# Editing a nanobody against a Halogranum Amphi-Trp protein

Our starting design is a nanobody that lays its three CDR loops and part of its framework against the target, an Amphi-Trp domain-containing protein from Halogranum. Every structure and every effect on binding here comes from a prediction model, with nothing measured in a laboratory.

Here is the target: MSKVTTLGELDVFDHVRVLLTDDTEIEGRATAIDYVPDERLRLELRPRHSGVRYELSAEHGGSRWSPVRVRRCDTEADAVEWESLGNVGGVSVRPDTSASV

And here is the starting nanobody: QVQLVESGGGSVQAGGSLRLSCAASGNISIFAHMGWFRQGPGKEREGVASIKIDDGRTYYTDSVKGRFTISQDNAKNTIYLQMNSLKPEDTAMYFCAGRLPREERTGPLGGGYYWGRGTQVTVSS

This is the structural model for those sequences.
């Protein structure tokens, strides 16, 4: 299953660990998922213990998906400033189990 | 085939309030979550608020936190977005969406989403 499909099939509140291509790890709960198969992916990750949020995005250029780009925003700053962090290399999902386990 | 129909949009002065409704033609408990997205002039569509239908947990994007409230009324198969302290930057077409549980996402349903046609909100300064 591709990285785009794995990310696009997330539910709100699923926990995600993402390994960037430079081996940086980020993590958070998935929010604001906007996925149209064969067209576009955009979603937000919100870490538990951090004043940041991440935006993950990709587009389908007619024949293949672009790399999934990652941006970061400091949610505690006075102004919204997006910083590019690079591309997703790997994805690990733990589905939300709030009602059980 | 559930249809989602938004209503309650309109024009309002900055600082005002509006309440959006999204009425479903069927039982909203078929959805894992529902929510509101918006698209402003020249901008990409963004998520605004979401609610998990089975347990009521909510999410809000930072720019609306403390001003907007999402809620559900299962008896009316409707979700709402109460928008207070509106700002010109809230001007957008607002879309209601519902997403099926992962196990129900079969065939060409666009990732299990159902979308409304949208309702316009315009906030003048």
């Amino acid at each position: 299953m591709s990285k785009v499909t794995t990310l696009g099939e997330l539910d709100v509140f699923d926990h995600v660990r993402v390994l960037l291509t430079d081996d940086t790890e980020i993590e958070g709960r998935a929010t604001a998922i906007d996925y149209v198969p064969d067209e576009r992916l955009r979603l937000e990750l919100r870490p538990r213990h951090s004043g940041v949020r991440y935006e993950l995005s990709a587009e389908h250029g007619g024949s293949r998906w672009s790399p999934v780009r990652v941006r970061r925003c400091d949610t505690e700053a006075d102004a919204v400033e997006w910083e590019s962090l690079g591309n997703v290399g790997g994805v690990s999902v733990r589905p939300d189990t709030s009602a059980s386990v | 085939q559930v249809q989602l129909v938004e209503s309650g949009g309109g024009s309002v002065q900055a600082g005002g309030s509006l309440r959006l409704s999204c009425a479903a033609s069927g039982n909203i408990s078929i959805f894992a979550h529902m929510g509101w997205f918006r698209q402003g002039p020249g901008k990409e569509r963004e998520g605004v608020a979401s609610i998990k239908i089975d347990d009521g947990r909510t999410y809000y994007t930072d720019s609306v936190k403390g001003r907007f409230t999402i809620s559900q009324d299962n008896a009316k198969n409707t979700i709402y977005l109460q928008m207070n302290s509106l700002k010109p930057e809230d001007t957008a077409m607002y879309f209601c969406a519902g997403r099926l549980p992962r196990e129900e996402r079969t065939g060409p349903l666009g990732g299990g989403y159902y979308w409304g046609r949208g309702t316009q909100v315009t906030v003048s300064s």

Numbering runs sequentially along each chain and follows no antibody scheme. The binder's CDR1 rests on target D11 and V12, while CDR2 gathers around target F13. Arginines in CDR3 face an acidic stretch, target E9, D11 and D14. The framework adds salt bridges to target D34, R42, R46 and R53.

We compare each mutant with the baseline, the best design so far. All edits are in the binder.

## D55F, R57H and G110H

In CDR2, D55 hydrogen-bonds to target S98, and R57 lies against target F13 while forming a salt bridge with D96. G110, in CDR3, grazes target Y35 and P37.

This mutant ranks worse, so we keep the starting design. F55 rests on S98 and H57 still meets F13, but the hydrogen bond and salt bridge are gone. Packing alone may be a poor substitute for them.

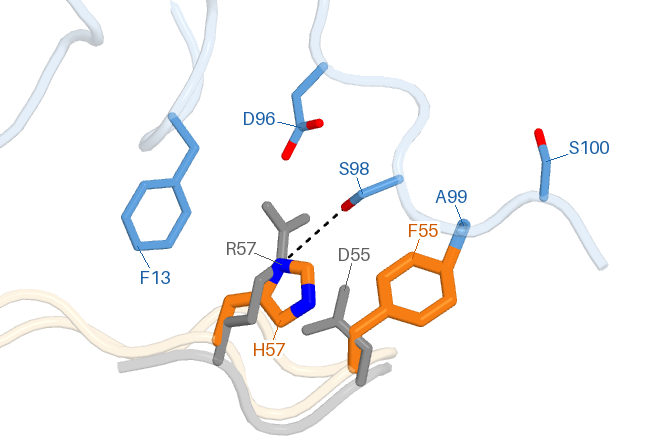
R57H and D55F near target F13, D96 and S98, with old side chains gray, new ones orange and target residues blue. Throughout, dashed lines are the polar contacts of just the one model drawn; the text counts only contacts that most of the models share.

## H33K and R99H

H33, in CDR1, sits against target D11 and V12. R99, in CDR3, hydrogen-bonds to the backbone of target G8 and L10 and pairs with E9.

The result ranks far worse and is set aside. No reliable pose emerges, so we have no new contacts to read. Histidine may be too short to replace arginine, or lysine may fit poorly where a ring sat.

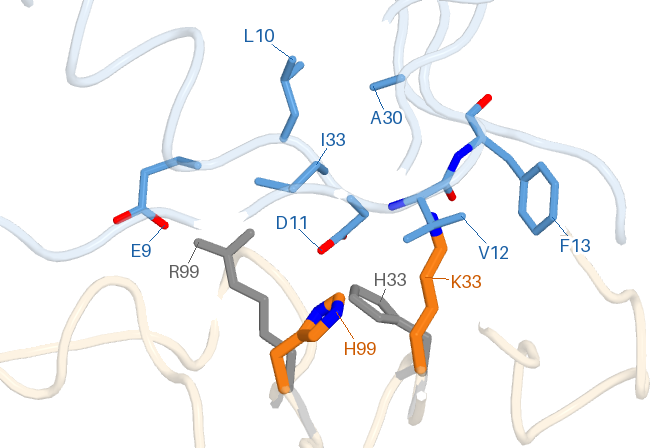
R99H and H33K laid onto the baseline pose, beside target E9, L10, D11 and V12.

## T58I and Y59W

Both positions lie in CDR2. T58 only brushes target F13, whereas Y59 contacts target F13, T31 and R46 and hydrogen-bonds to target E44.

The pair ranks better and becomes the baseline. I58 remains marginal. W59 covers F13, T31 and A32, with a hydrogen bond to T31. Elsewhere, binder D55 loses its bond to target S98, and binder Y113 leaves target Y35. The broader ring plausibly suits this partly nonpolar patch, though we cannot separate the two edits.

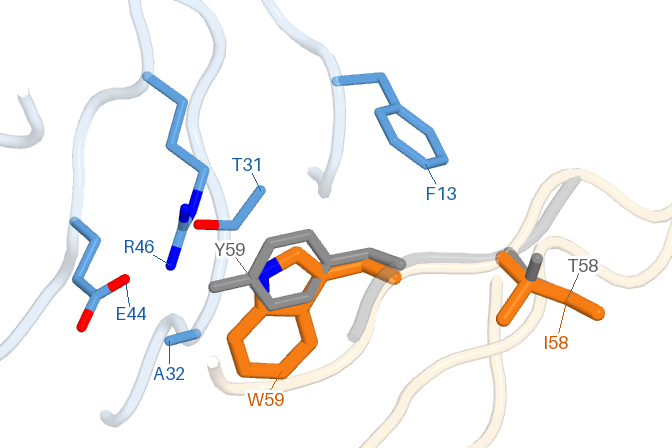
Y59W and T58I beside target F13, T31, A32, E44 and R46.

## K52M and R57L

In this baseline, CDR2 residues K52 and R57 both lean on target F13, and R57 also pairs with target D96.

The mutant ranks worse, and neither edit stays. Both new side chains meet F13, and M52 reaches target V12 too, but the D96 salt bridge disappears. Arginine probably suits this spot because it offers both a stalk for the ring and a charged tip for the acid.

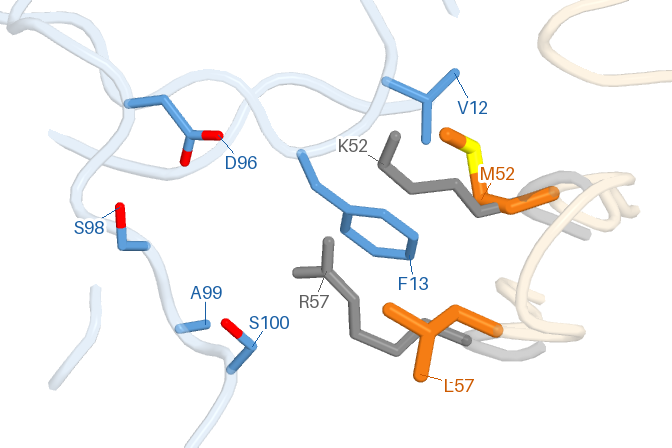
R57L and K52M around target V12, F13 and D96.

## W59Y and R105L

W59, which covers target F13, T31 and A32, returns to tyrosine. R105, in CDR3, forms salt bridges with target E9 and D11 and hydrogen-bonds to the E9 backbone.

We get about the same ranking, and the baseline stands. Y59 regains its bond to target E44, L105 rests against E9, and binder R99 picks up a salt bridge with D11. That shift may make up for the missing arginine, although opposing effects of the edits could also cancel.

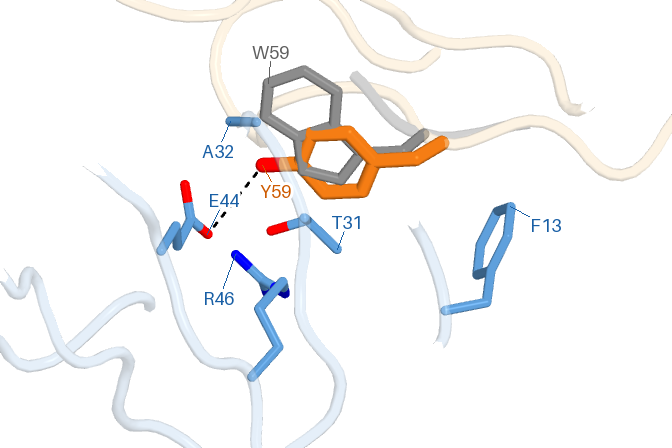
W59Y among target F13, T31, A32, E44 and R46.

## S50G, L100Y and R102K

S50, in CDR2, just reaches target V12. In CDR3, L100 has no lasting contact, while R102 bonds to the target E9 backbone and pairs with D11 and D14.

This combination ranks better, and all three edits enter the baseline. Yet G50 and Y100 have no consistent target partner, and K102 only skims E9 and D11. Elsewhere, binder D62 settles against target T75 and binder Y113 against target Y35. These contacts do not readily explain the gain; a change in loop shape is one possibility.

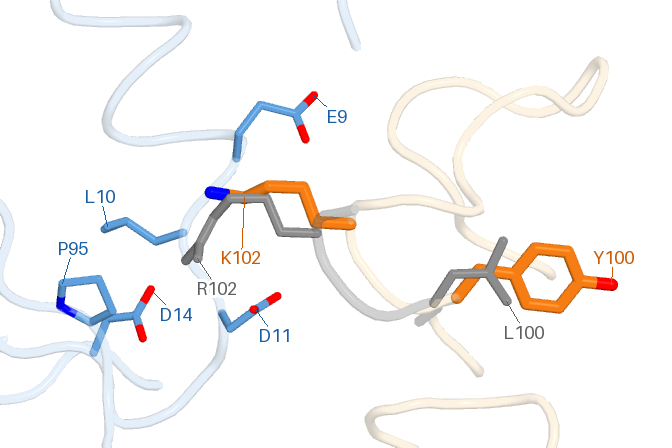
R102K and L100Y with target E9, D11 and D14.

## G111N and Y113L

Further along CDR3, G111 lightly touches target Y35 and P37. Y113 lies against Y35 and hydrogen-bonds to the backbone of target I33.

The mutant ranks roughly level with the baseline, which we keep. N111 grazes P37, and L113 moves onto target V36. Binder H33, F37 and W115 gain packing, while binder R45 loses its salt bridge with target D34. The gains and losses may simply balance.

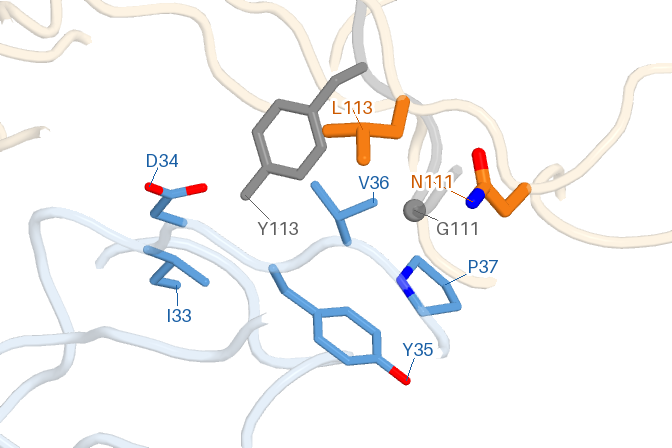
Y113L and G111N along target I33 through P37.

## R57P, R105I and Y113L

Here R57 holds target F13 and D96, R105 engages target E9 and D11, and Y113 meets target I33 and Y35.

Together these edits rank far worse and are dropped. The nanobody shifts on the target: P57 keeps only F13, I105 lies against E9, Y35 and P37, and L113 moves to target D34. Since leucine was tolerated at 105 and 113 in separate mutants, suspicion falls on the proline or on losing so many polar contacts at once.

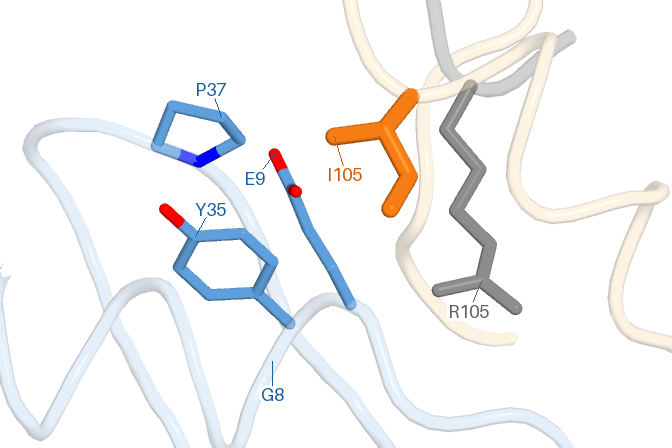
R105I near target E9, Y35 and P37, with the old binder laid onto the new pose.

## K52W and R57K

We return to K52 and R57, which flank target F13, with R57 also reaching target D96.

The mutant ranks far worse, leaving the baseline unchanged. W52 spreads over target D11, V12 and F13, and K57 touches F13 without bridging to D96. Positive charge alone seems insufficient at 57, though a bulky ring beside acidic D11 could also be costly.

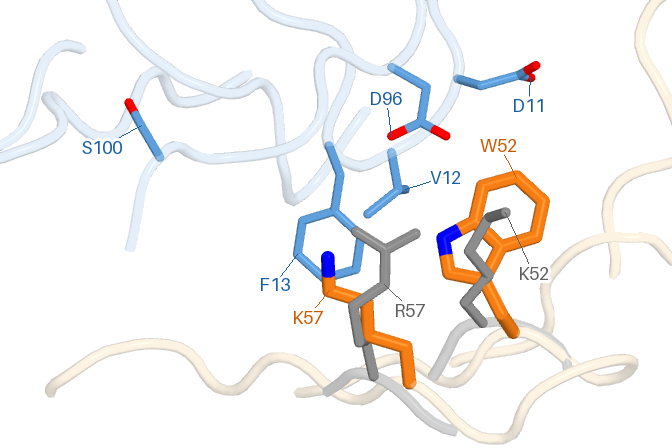
K52W and R57K beside target D11, V12, F13 and D96.

## W59N, R99Y and Y113T

W59 covers target F13, T31 and A32, and R99 bonds to the backbone of target G8 and L10. Y113 contacts target I33 and Y35.

This set ranks far worse and goes no further. The model cannot place the binder with confidence. Losing the ring at 59 and the hydrogen-bond donors of R99 are both plausible causes.

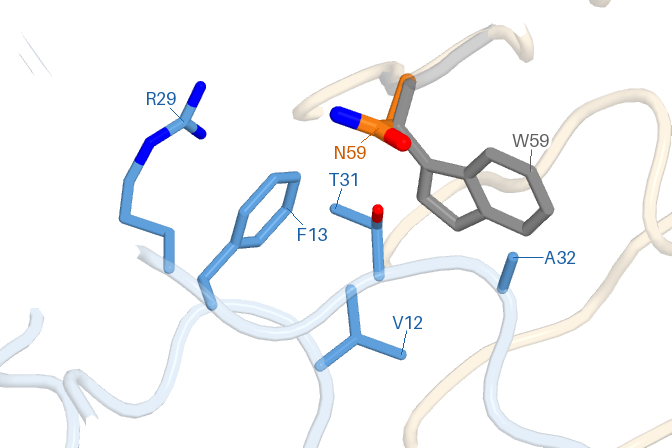
W59N laid onto the baseline pose, near target F13, T31 and A32.

## K52R, R57L and G111W

K52 and R57 share target F13, and R57 supplies the salt bridge to target D96. G111 sits at the fringe of target Y35 and P37.

The mutant ranks worse, so the baseline holds. R52 takes over the D96 bridge, L57 stays on F13, and W111 contacts target E9, Y35 and P37. Meanwhile, binder R105 loses its bridge to E9, and binder Y113 loses Y35. The tryptophan may displace its neighbors, or the D96 bridge may be worth less from position 52.

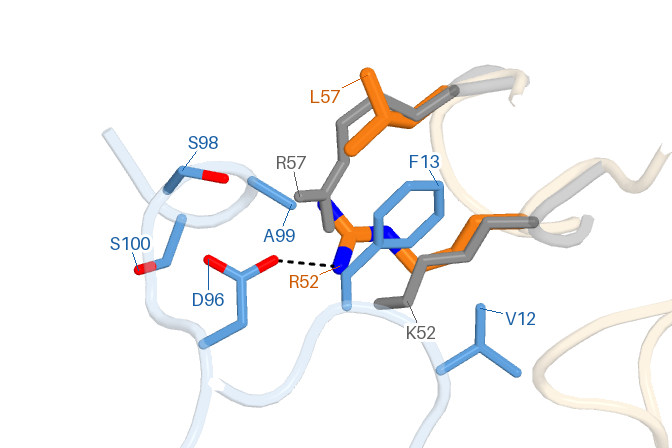
R57L and K52R near target V12, F13 and D96.

## H33R, W59Y and R105A

H33 now rests on target V12. W59 lies over target F13, T31 and A32, and R105 pairs with target E9 and D11.

Ranking far worse, this mutant is discarded. It has no dependable pose. An earlier mutant tolerated Y59 along with the loss of R105, which makes H33R the leading suspect.

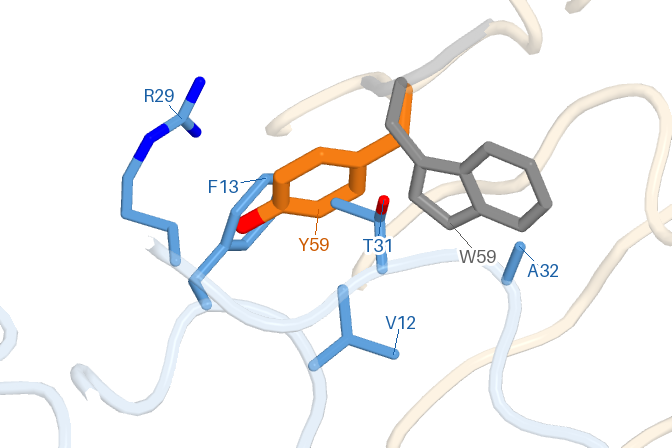
W59Y laid onto the baseline pose, beside target F13, T31 and A32.

## H33R and W59Y

This time R105 stays. The edits affect only H33, against target V12, and W59, on the patch around target F13.

Again the mutant ranks far worse and is left behind, with its placement uncertain. Keeping R105 brings no rescue. A long, charged side chain probably fits badly beside the nonpolar V12, which would agree with the H33K mutant too.

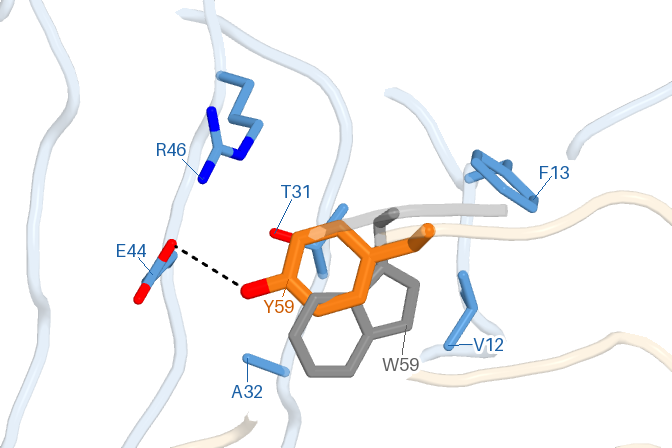
W59Y with target F13, T31, A32, E44 and R46.

## K52F and R57G

Both original side chains contact target F13, and the arginine also pairs with target D96.

These edits rank far worse, and we keep neither. The prediction settles on no trustworthy arrangement. Glycine has no side chain to offer F13 or D96, and a ring at 52 apparently cannot compensate.

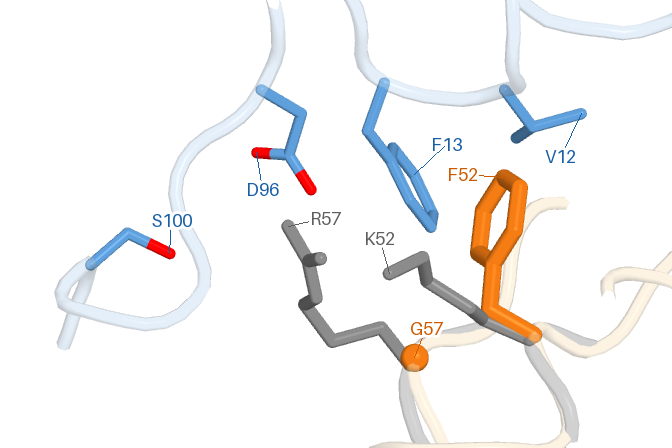
K52F and R57G laid onto the baseline pose, near target V12, F13 and D96.

## R99Y and G111P

R99 donates hydrogen bonds to the backbone of target G8 and L10, while G111 makes glancing contact with target Y35 and P37.

The baseline stays, because this mutant ranks far worse. Without a credible pose we can only infer why. Tyrosine may fail to reproduce arginine's bonds, and proline may force CDR3 out of a shape that glycine allows.

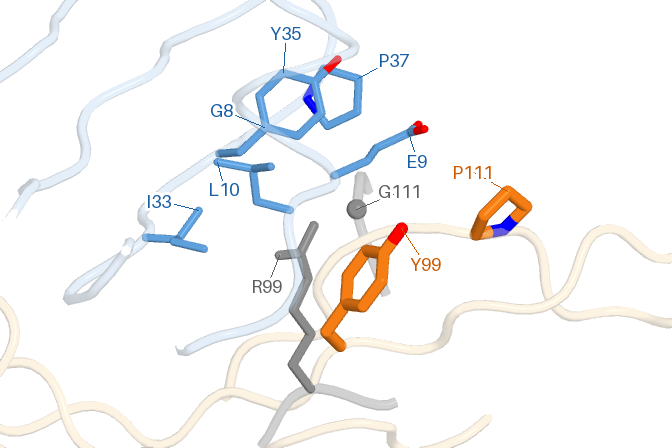
R99Y and G111P with target G8, L10, Y35 and P37.

## R57L and W59K

R57 and W59 both border target F13. The first extends to target D96, the second to target T31 and A32.

The pair ranks far worse and is not adopted. No pose is well supported. Removing the salt bridge and the aromatic surface together probably undermines the predicted hold of CDR2.

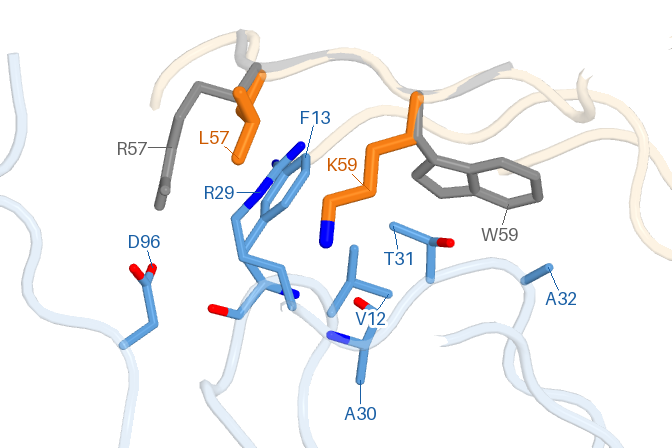
W59K and R57L laid onto the baseline pose, around target F13, T31, A32 and D96.

## H33R, R105S and P108S

H33 touches target V12, and R105 engages target E9 and D11. P108, in CDR3, has no regular partner on the target.

Here too the mutant ranks far worse and is dropped, with no clear docking position. The serines might loosen CDR3, but arginine at 33 is the feature shared with earlier mutants that fared similarly.

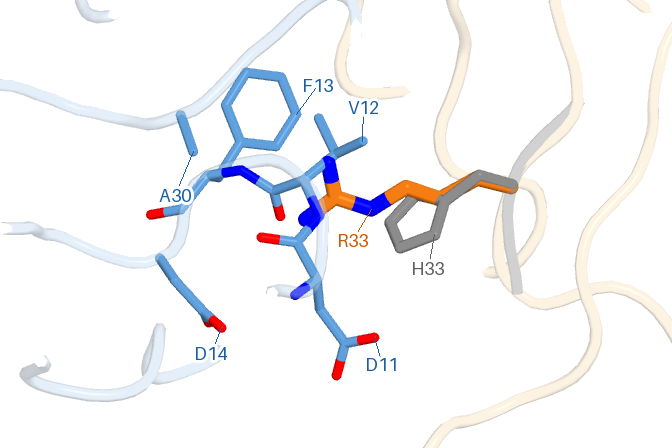
H33R laid onto the baseline pose, beside target D11, V12 and F13.

## W59P and G110S

W59 spans target F13, T31 and A32, while G110 scarcely reaches target Y35 and P37.

This mutant ranks far worse, and the baseline remains. The pose moves, with P59 retaining only F13 and S110 brushing P37. Binder Y60 loses its backbone bond to target R46, and binder R105 its bridge to target E9. Proline likely removes useful surface and distorts the neighboring backbone.

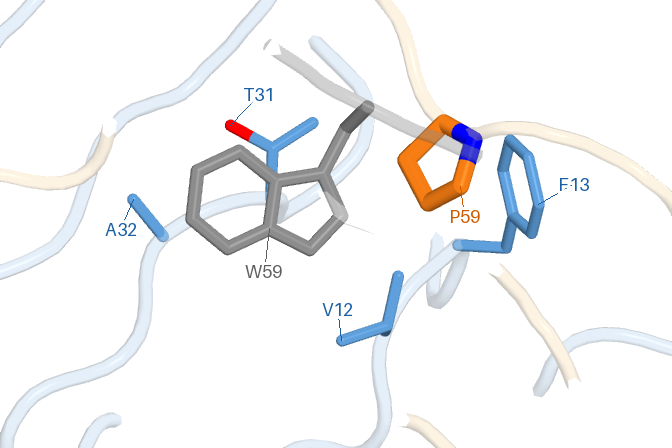
W59P beside target V12, F13, T31 and A32.

## The design with S50G, T58I, Y59W, L100Y and R102K

The best design overall carries these five edits. It ranks far better than the start, and its interface is predicted with confidence.

Its sequence is: QVQLVESGGGSVQAGGSLRLSCAASGNISIFAHMGWFRQGPGKEREGVAGIKIDDGRIWYTDSVKGRFTISQDNAKNTIYLQMNSLKPEDTAMYFCAGRYPKEERTGPLGGGYYWGRGTQVTVSS

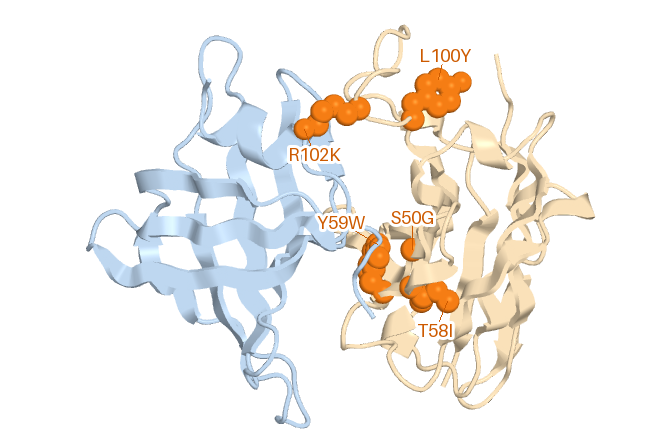
The whole final complex, with the target pale blue, the binder pale orange and side chains that differ from the start as orange spheres.

So what does this target want from a binder? Our edits always come in groups, so the lesson for any one position is an inference.

Around target F13, the predictions favor an aromatic ring at binder position 59, with tryptophan in the best design and tyrosine a plausible alternative. They favor arginine at 57, touching F13 while pairing with target D96, and keeping lysine beside it at 52. They also favor the compact histidine at 33 against target V12, and arginine at 99 for the backbone of target G8 and L10. The binder's framework residues E44, R45 and D62 supply salt bridges, though no mutant tests them.

There seems to be more freedom at binder positions 102, 105 and 113, where some mutants give up polar contacts without ranking worse. The predictions argue against long, positive side chains at 33, against replacing R57 or R99, and against removing the ring at 59. They also disfavor proline at 57, 59 or 111, and trading the charged contacts of CDR2 for extra hydrophobic bulk.